# Shaping a minibinder against an SCP-like protein

Our target is an SCP-like protein from Eubacteriales. Here is its sequence: MVQLVNQEREKAGLQPLSISRSAEAAALIRSKEIENSFSHTRPNGSSFSTALKEQGVSYRSSGENIAWGQKTPEQVMQGWMNSPGHRANILNANFTAIGVGYYRNAAGVNYWTQLFIG

The site spans helices, strands and loops, mixing aromatic side chains with polar groups. We approach it with this 78-residue minibinder: SNEDDGDDKEAQLFHIAFNQFIKELERYGVYFSRREAERLVRRFLRQYKRSGKYGFVDPDDFEEEMRRFVRRLVRRLR

Modelled complex:
Amino acid sequence: MVQLVNQEREKAGLQPLSISRSAEAAALIRSKEIENSFSHTRPNGSSFSTALKEQGVSYRSSGENIAWGQKTPEQVMQGWMNSPGHRANILNANFTAIGVGYYRNAAGVNYWTQLFIG
Amino acid sequence: SNEDDGDDKEAQLFHIAFNQFIKELERYGVYFSRREAERLVRRFLRQYKRSGKYGFVDPDDFEEEMRRFVRRLVRRLR
């Protein structure tokens, strides 16, 4: 996933994103939450960014991409890059780090999260 | 993809849509029977699929379309 993001950023002339392990932890939590509430608003009514705050992430800006049902990282990246809002997060020059989350439920459905910070 | 994969995606999309529908209705204090809520959600999903967005569900777009659907529905009740 992160390699695919940084490939798209390189094509656009952007600096690569580093991996934030704390953002990765938040993204895993978000990947589980979106199974029942597919929204940037969390089940408790707070913004997705509170998951970053709960993991102690410091940032000036944040973004979130979420998806479900794709079977491979390549498929979900294609969907995000063809979506203007999601593409804008991936290609945002103000972001410096990323955390990626993945969750597969008992029925075999995949849930994907990207959390961006700058 | 095969029909089994399609059934899993359809079931999950219905699950997500139903939860969002109930969440939006709570804003208006409106209740439907289980059968009616399911019927309304299937109608929403039929309309959403026709928009060409079924292959990749954008959460902001999905929420906005659901908000529009519920708003129109509630307006017709009042």

Every structure and outcome you'll meet is computed, and none has been tested at the bench. We compare each mutant with the best design so far, which we'll call the reference.

## 1. L13K, H15F and F56A

In the starting binder, Leu13 rests on target Trp68, His15 hydrogen-bonds to target Asn36, and Phe56 reaches from a loop to target Ala67, Gly79, Trp80 and His86. This mutant, set against the reference, is predicted to be a far weaker binder. No reliable bound arrangement emerges. Lost hydrophobic and polar contacts could both contribute, but we can't separate them.

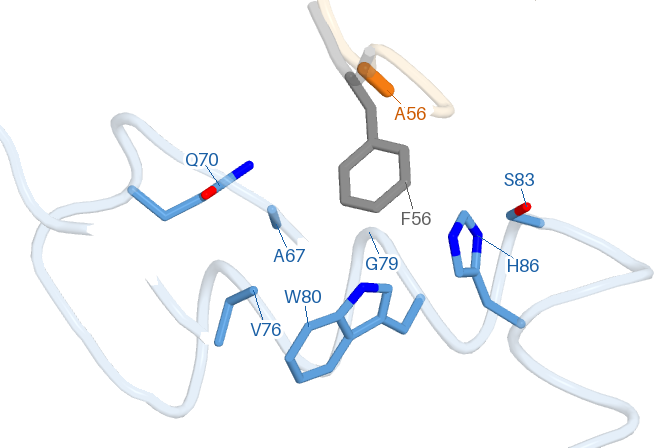
F56A, overlaid on the earlier pose near target Trp80 and His86, with the old side chain gray, the new one orange and target residues blue. In every panel, a dashed line is a polar contact in that particular model; the description keeps to bonds found in a majority of the models.

## 2. K9R and P59I

Lys9, in the binder's first helix, lies against target Trp68; Pro59, in its third, meets target Phe38, His40 and Ile66. Judged against the reference, the pair confers greatly diminished predicted binding. The binder's placement becomes uncertain. Arginine preserves the charge, so we might suspect the loss of proline's compact, rigid ring, though neither substitution is tested alone.

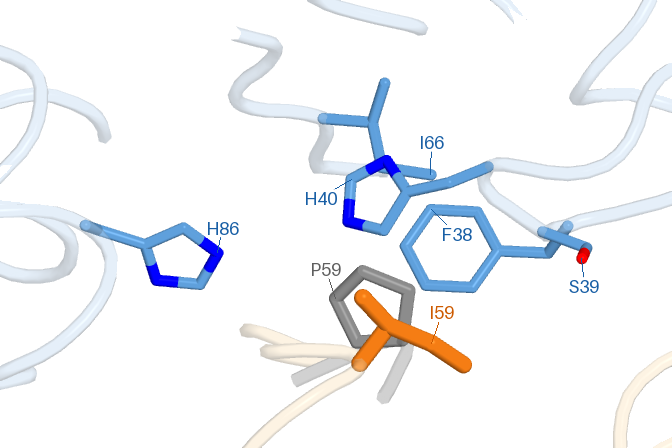
P59I beside target Phe38, His40 and Ile66.

## 3. L13W, I16Y and E63Y

Binder Leu13 and Ile16 share target Trp68, with Ile16 also touching target Phe38. In the third helix, Glu63 hydrogen-bonds to target Ser39. The computed effect of these substitutions is severely detrimental. We get no trustworthy complex; perhaps the large rings crowd a surface already occupied by the target's own.

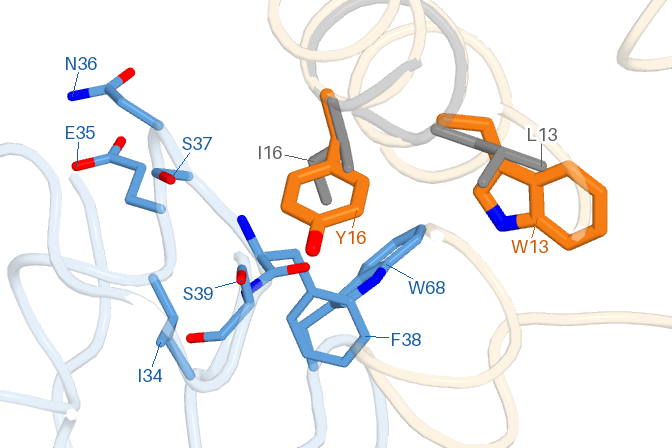
I16Y and L13W, overlaid on the earlier pose near target Phe38 and Trp68.

## 4. F56I, D58T and P59A

Binder Phe56 and Asp58 both lean on target His86, while Pro59 covers the patch around target Phe38. Consider these substitutions together, which are expected to worsen binding sharply. The new contacts can't be read with confidence. Trading an aromatic ring and a proline for smaller side chains may leave too little surface to hold this segment down.

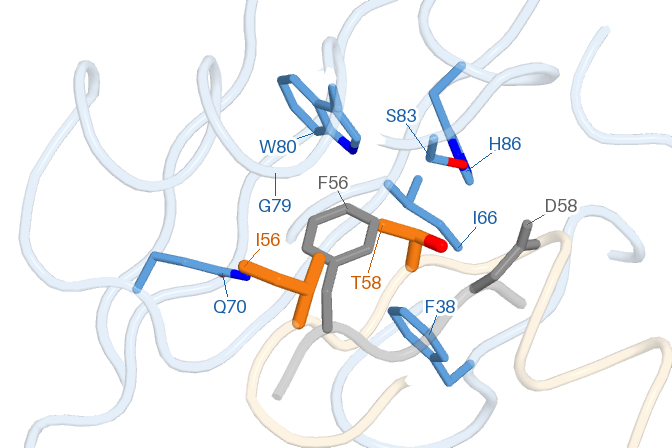
F56I and D58T near target Trp80, Ser83 and His86.

## 5. I16V

Now we remove just one carbon from binder Ile16, which bridges target Phe38 and Trp68. The I16V mutant is modelled as a far weaker binder than the reference. It finds no convincing placement, and this time we know which substitution is responsible. Valine is probably too short to bridge those rings well.

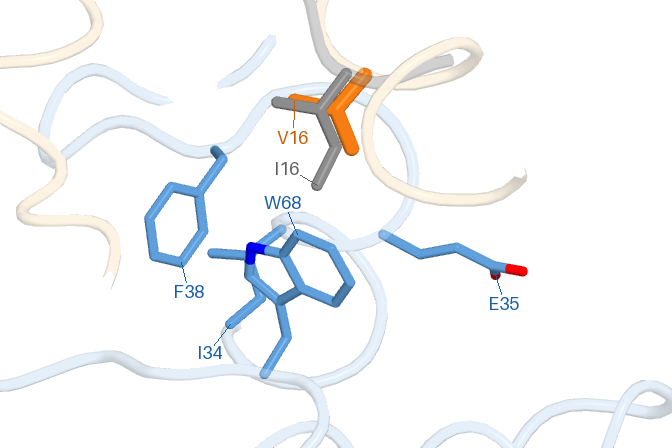
I16V beside target Phe38 and Trp68.

## 6. F56Q and E63N

Binder Phe56 sits against the patch around target Trp80, and Glu63 hydrogen-bonds to target Ser39. Judged against the reference, these substitutions confer much poorer predicted binding. There is no dependable pose to inspect. Glutamine may be too polar for that patch, and asparagine may fall short of the serine.

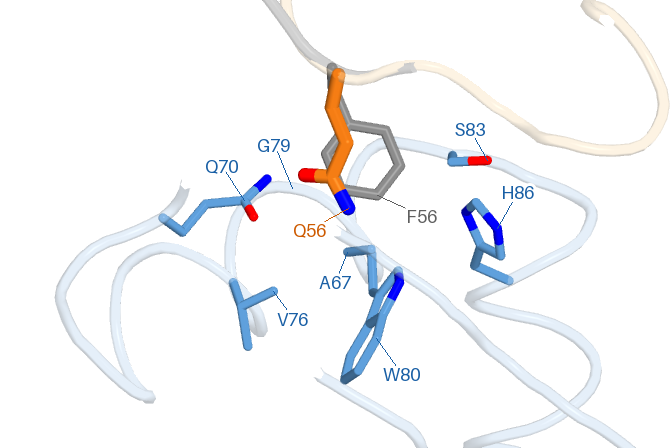
F56Q near target Gly79, Trp80 and His86.

## 7. D8A and I16L

In the first helix, Asp8 only grazes target Ala107, while Ile16 contacts target Phe38 and Trp68. The predicted effect of this pair is favorable, and it becomes our reference. Ala8 just brushes target Val109; Leu16 keeps both rings and adds target Asn36. Leucine branches farther from the backbone, which may fit better here. Both new residues also favor helices, so either could deserve credit.

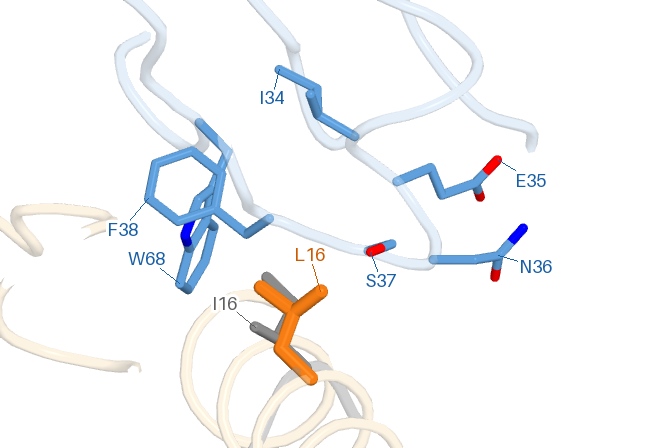
I16L among target Asn36, Phe38 and Trp68.

## 8. G6E

Gly6, early in the binder's first helix, has no lasting contact with the target. Consider G6E, which improves predicted binding and is carried forward. Glu6 makes no lasting contact either, so the interface doesn't explain this. Replacing flexible glycine may steady the helix.

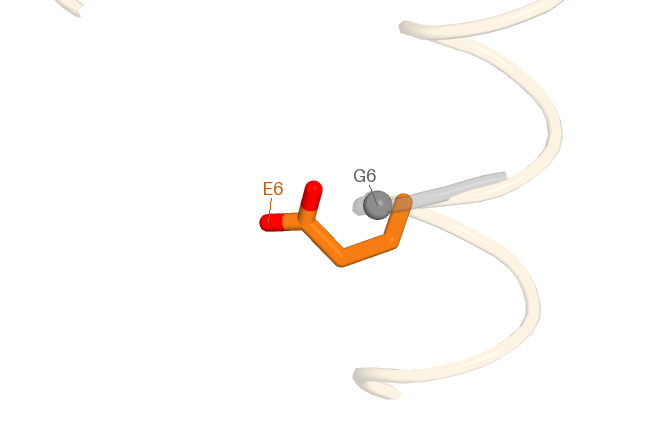
G6E, with no target residue close enough to draw.

## 9. Q12F and E63S

Gln12, in the first helix, touches target Trp68 and Tyr111, and hydrogen-bonds to that tyrosine and the backbone of target Glu35. Binder Glu63 engages target Ser39. This mutant, set against the reference, is a far weaker binder by prediction. Its docking is unresolved. Phenylalanine's side chain can't supply glutamine's hydrogen bonds, a plausible cost, although shortening residue 63 may also matter.

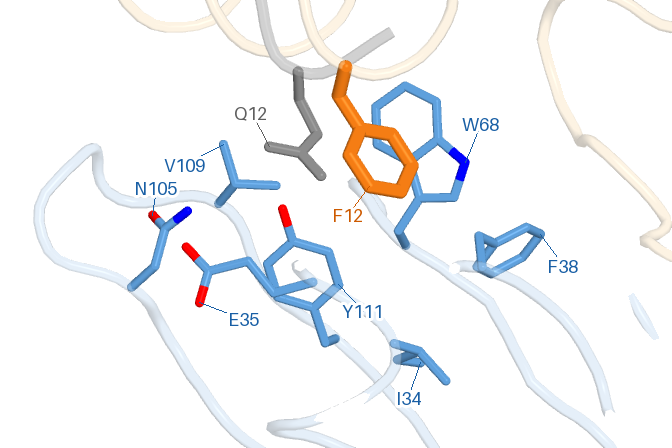
Q12F near target Glu35, Trp68 and Tyr111.

## 10. L16M

Binder Leu16 nestles against target Asn36, Phe38 and Trp68. Judged against the reference, L16M confers diminished computed binding. Methionine keeps both rings but exchanges target Asn36 for Glu35, and binder Glu63 loses its close packing with target Ser39. Remembering valine, we can infer that hydrophobicity isn't enough here: length and shape count too.

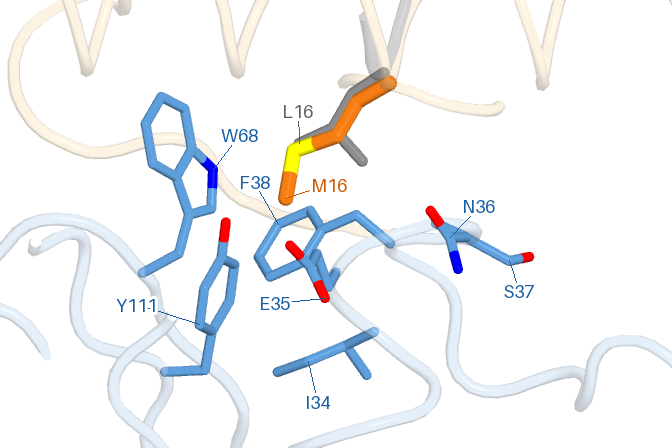
L16M beside target Glu35, Asn36, Phe38 and Trp68.

## 11. K9S and Q12F

Binder Lys9 now lies along target Trp68 and Gly69, and Gln12 makes its hydrogen bonds to target Glu35 and Tyr111. The modelled effect of this pair is strongly detrimental. No credible complex appears. Both mutants containing Q12F fare badly, which casts suspicion on it, but serine also lacks lysine's reach.

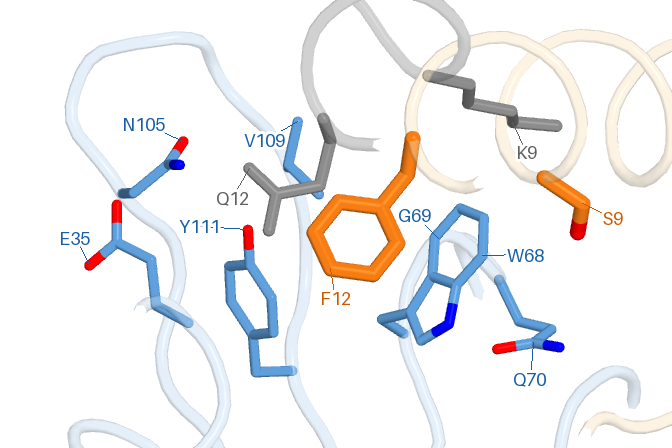
Q12F and K9S near target Trp68, Gly69 and Tyr111.

## 12. E3D

Glu3, near the binder's amino terminus, has no regular partner on the target. Consider E3D, which is expected to leave binding about the same, so we keep the reference. Aspartate finds no regular partner either and preserves the charge, which may be why little changes.

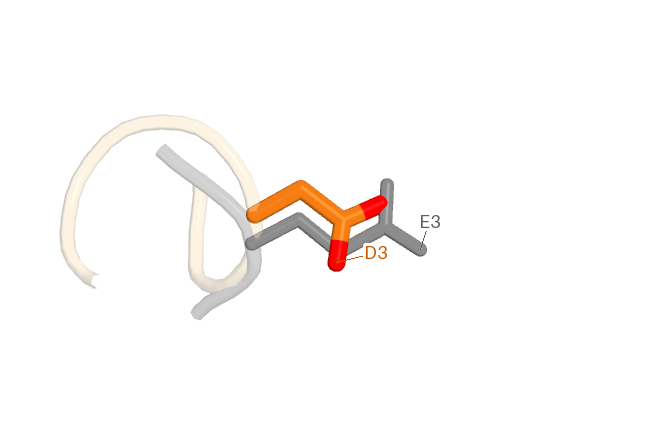
E3D, with no target residue near enough to show.

## 13. E26R and Y54A

Neither Glu26 in the binder's first helix nor Tyr54 in its loop consistently touches the target. This mutant is predicted to be a stronger binder than the reference, and we keep both substitutions. Arg26 and Ala54 add no consistent contact. An effect on charge balance or loop shape is possible, but the contacts can't tell us.

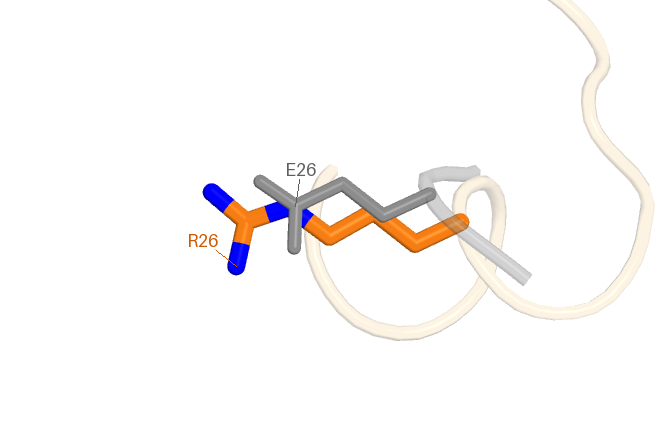
E26R, with no target residue within drawing range.

## 14. D5E, Q12Y and F56L

Binder Asp5 forms a salt bridge with target Lys71, Gln12 hydrogen-bonds to target Glu35 and Tyr111, and Phe56 meets target Gly79, Trp80 and His86. Judged against the reference, the trio confers weaker predicted binding.

Glu5 keeps the salt bridge but loses its packing against the lysine. Tyr12 touches target Glu35, Phe38, Trp68 and Tyr111, and hydrogen-bonds instead to the backbone of target Ile34. Leu56 trades target His86 for Ala67. Elsewhere, binder Lys9 shifts from target Trp68 to Val109, binder Val57 gains target Trp68, and binder His15 and Leu16 both let go of target Asn36. The new contacts apparently don't repay the losses, though we can't single out one substitution.

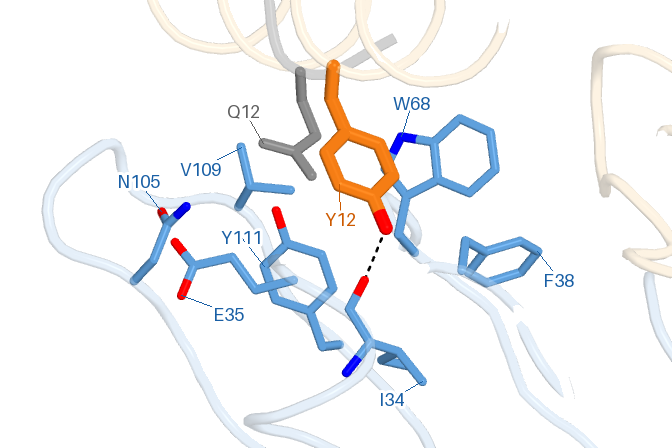
Q12Y among target Ile34, Phe38, Trp68 and Tyr111.

## 15. L25A, Y28R and L45V

Leu25 and Tyr28 sit in the binder's first helix and Leu45 in its second, all without persistent target contacts. The computed effect of these substitutions is favorable, giving us a new reference. The replacements stay off the interface, but binder Val57 now reaches target Trp68. Altered packing within the binder may reposition its loop.

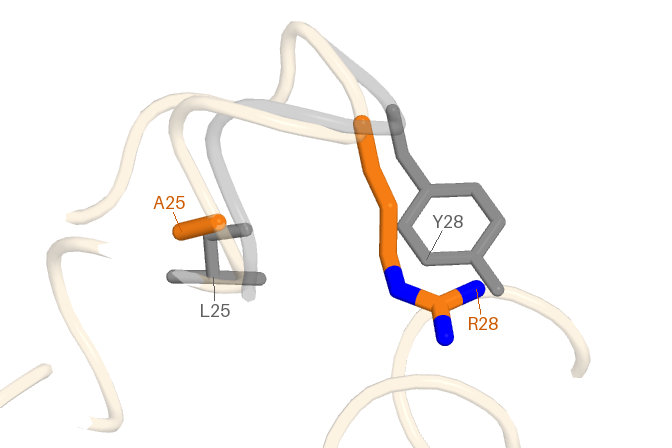
L25A and Y28R, with no target residue close enough to appear.

## 16. V57I and P59S

Binder Val57 touches target Phe38 and Trp68, and Pro59 touches target Phe38, His40 and Ile66. Consider this pair, which leaves predicted binding essentially unchanged, so the reference stands. Ile57 keeps both rings, while Ser59 retains target Phe38 and Ile66 and hydrogen-bonds to target His40. That bond may offset the loss of proline's ring.

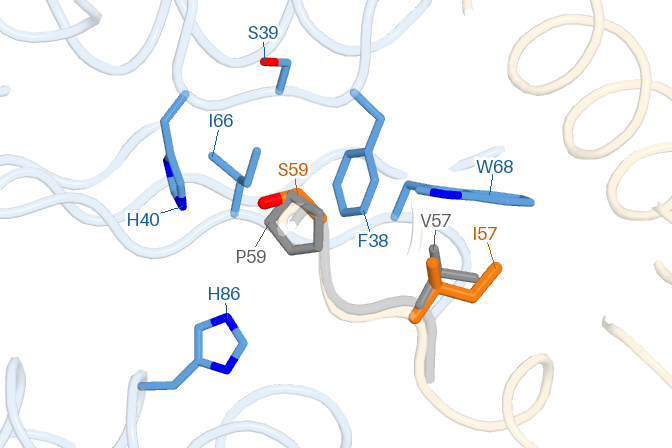
P59S and V57I near target Phe38, His40, Ile66 and Trp68.

## What this target wants

Our best design carries G6E, D8A, I16L, L25A, E26R, Y28R, L45V and Y54A. It is predicted to bind far better than the start, with a confidently modelled interface. Here is its sequence: SNEDDEDAKEAQLFHLAFNQFIKEARRRGVYFSRREAERLVRRFVRQYKRSGKAGFVDPDDFEEEMRRFVRRLVRRLR

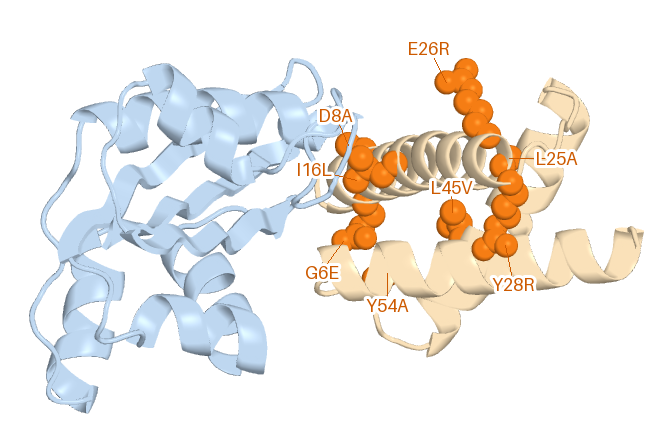
The final complex, with the target pale blue, the binder pale orange and side chains that differ from the start as orange spheres.

So what should you take away? The predictions favor a helix that lays Lys9, Gln12, Leu13 and Leu16 against target Trp68. At binder position 16, they favor leucine and accept isoleucine, while methionine costs something and valine much more. At position 12, they favor hydrogen-bonding glutamine; every mutant with an aromatic there does worse, although each has other substitutions too.

Across the site, they favor aromatic Phe56 against target Trp80 and His86, with a branched hydrophobic residue at binder position 57 and a compact one at 59 against target Phe38. That evidence also comes from combined substitutions. Around the edges, the favored design keeps its polar partnerships: Asp5 with target Lys71, His15 and Asn19 with target Asn36, and Glu63 with target Ser39.

Finally, the predictions discourage crowding the contact helix with large rings or stripping away Phe56. They favor preserving this interface while exploring positions outside it, where most of the retained substitutions lie.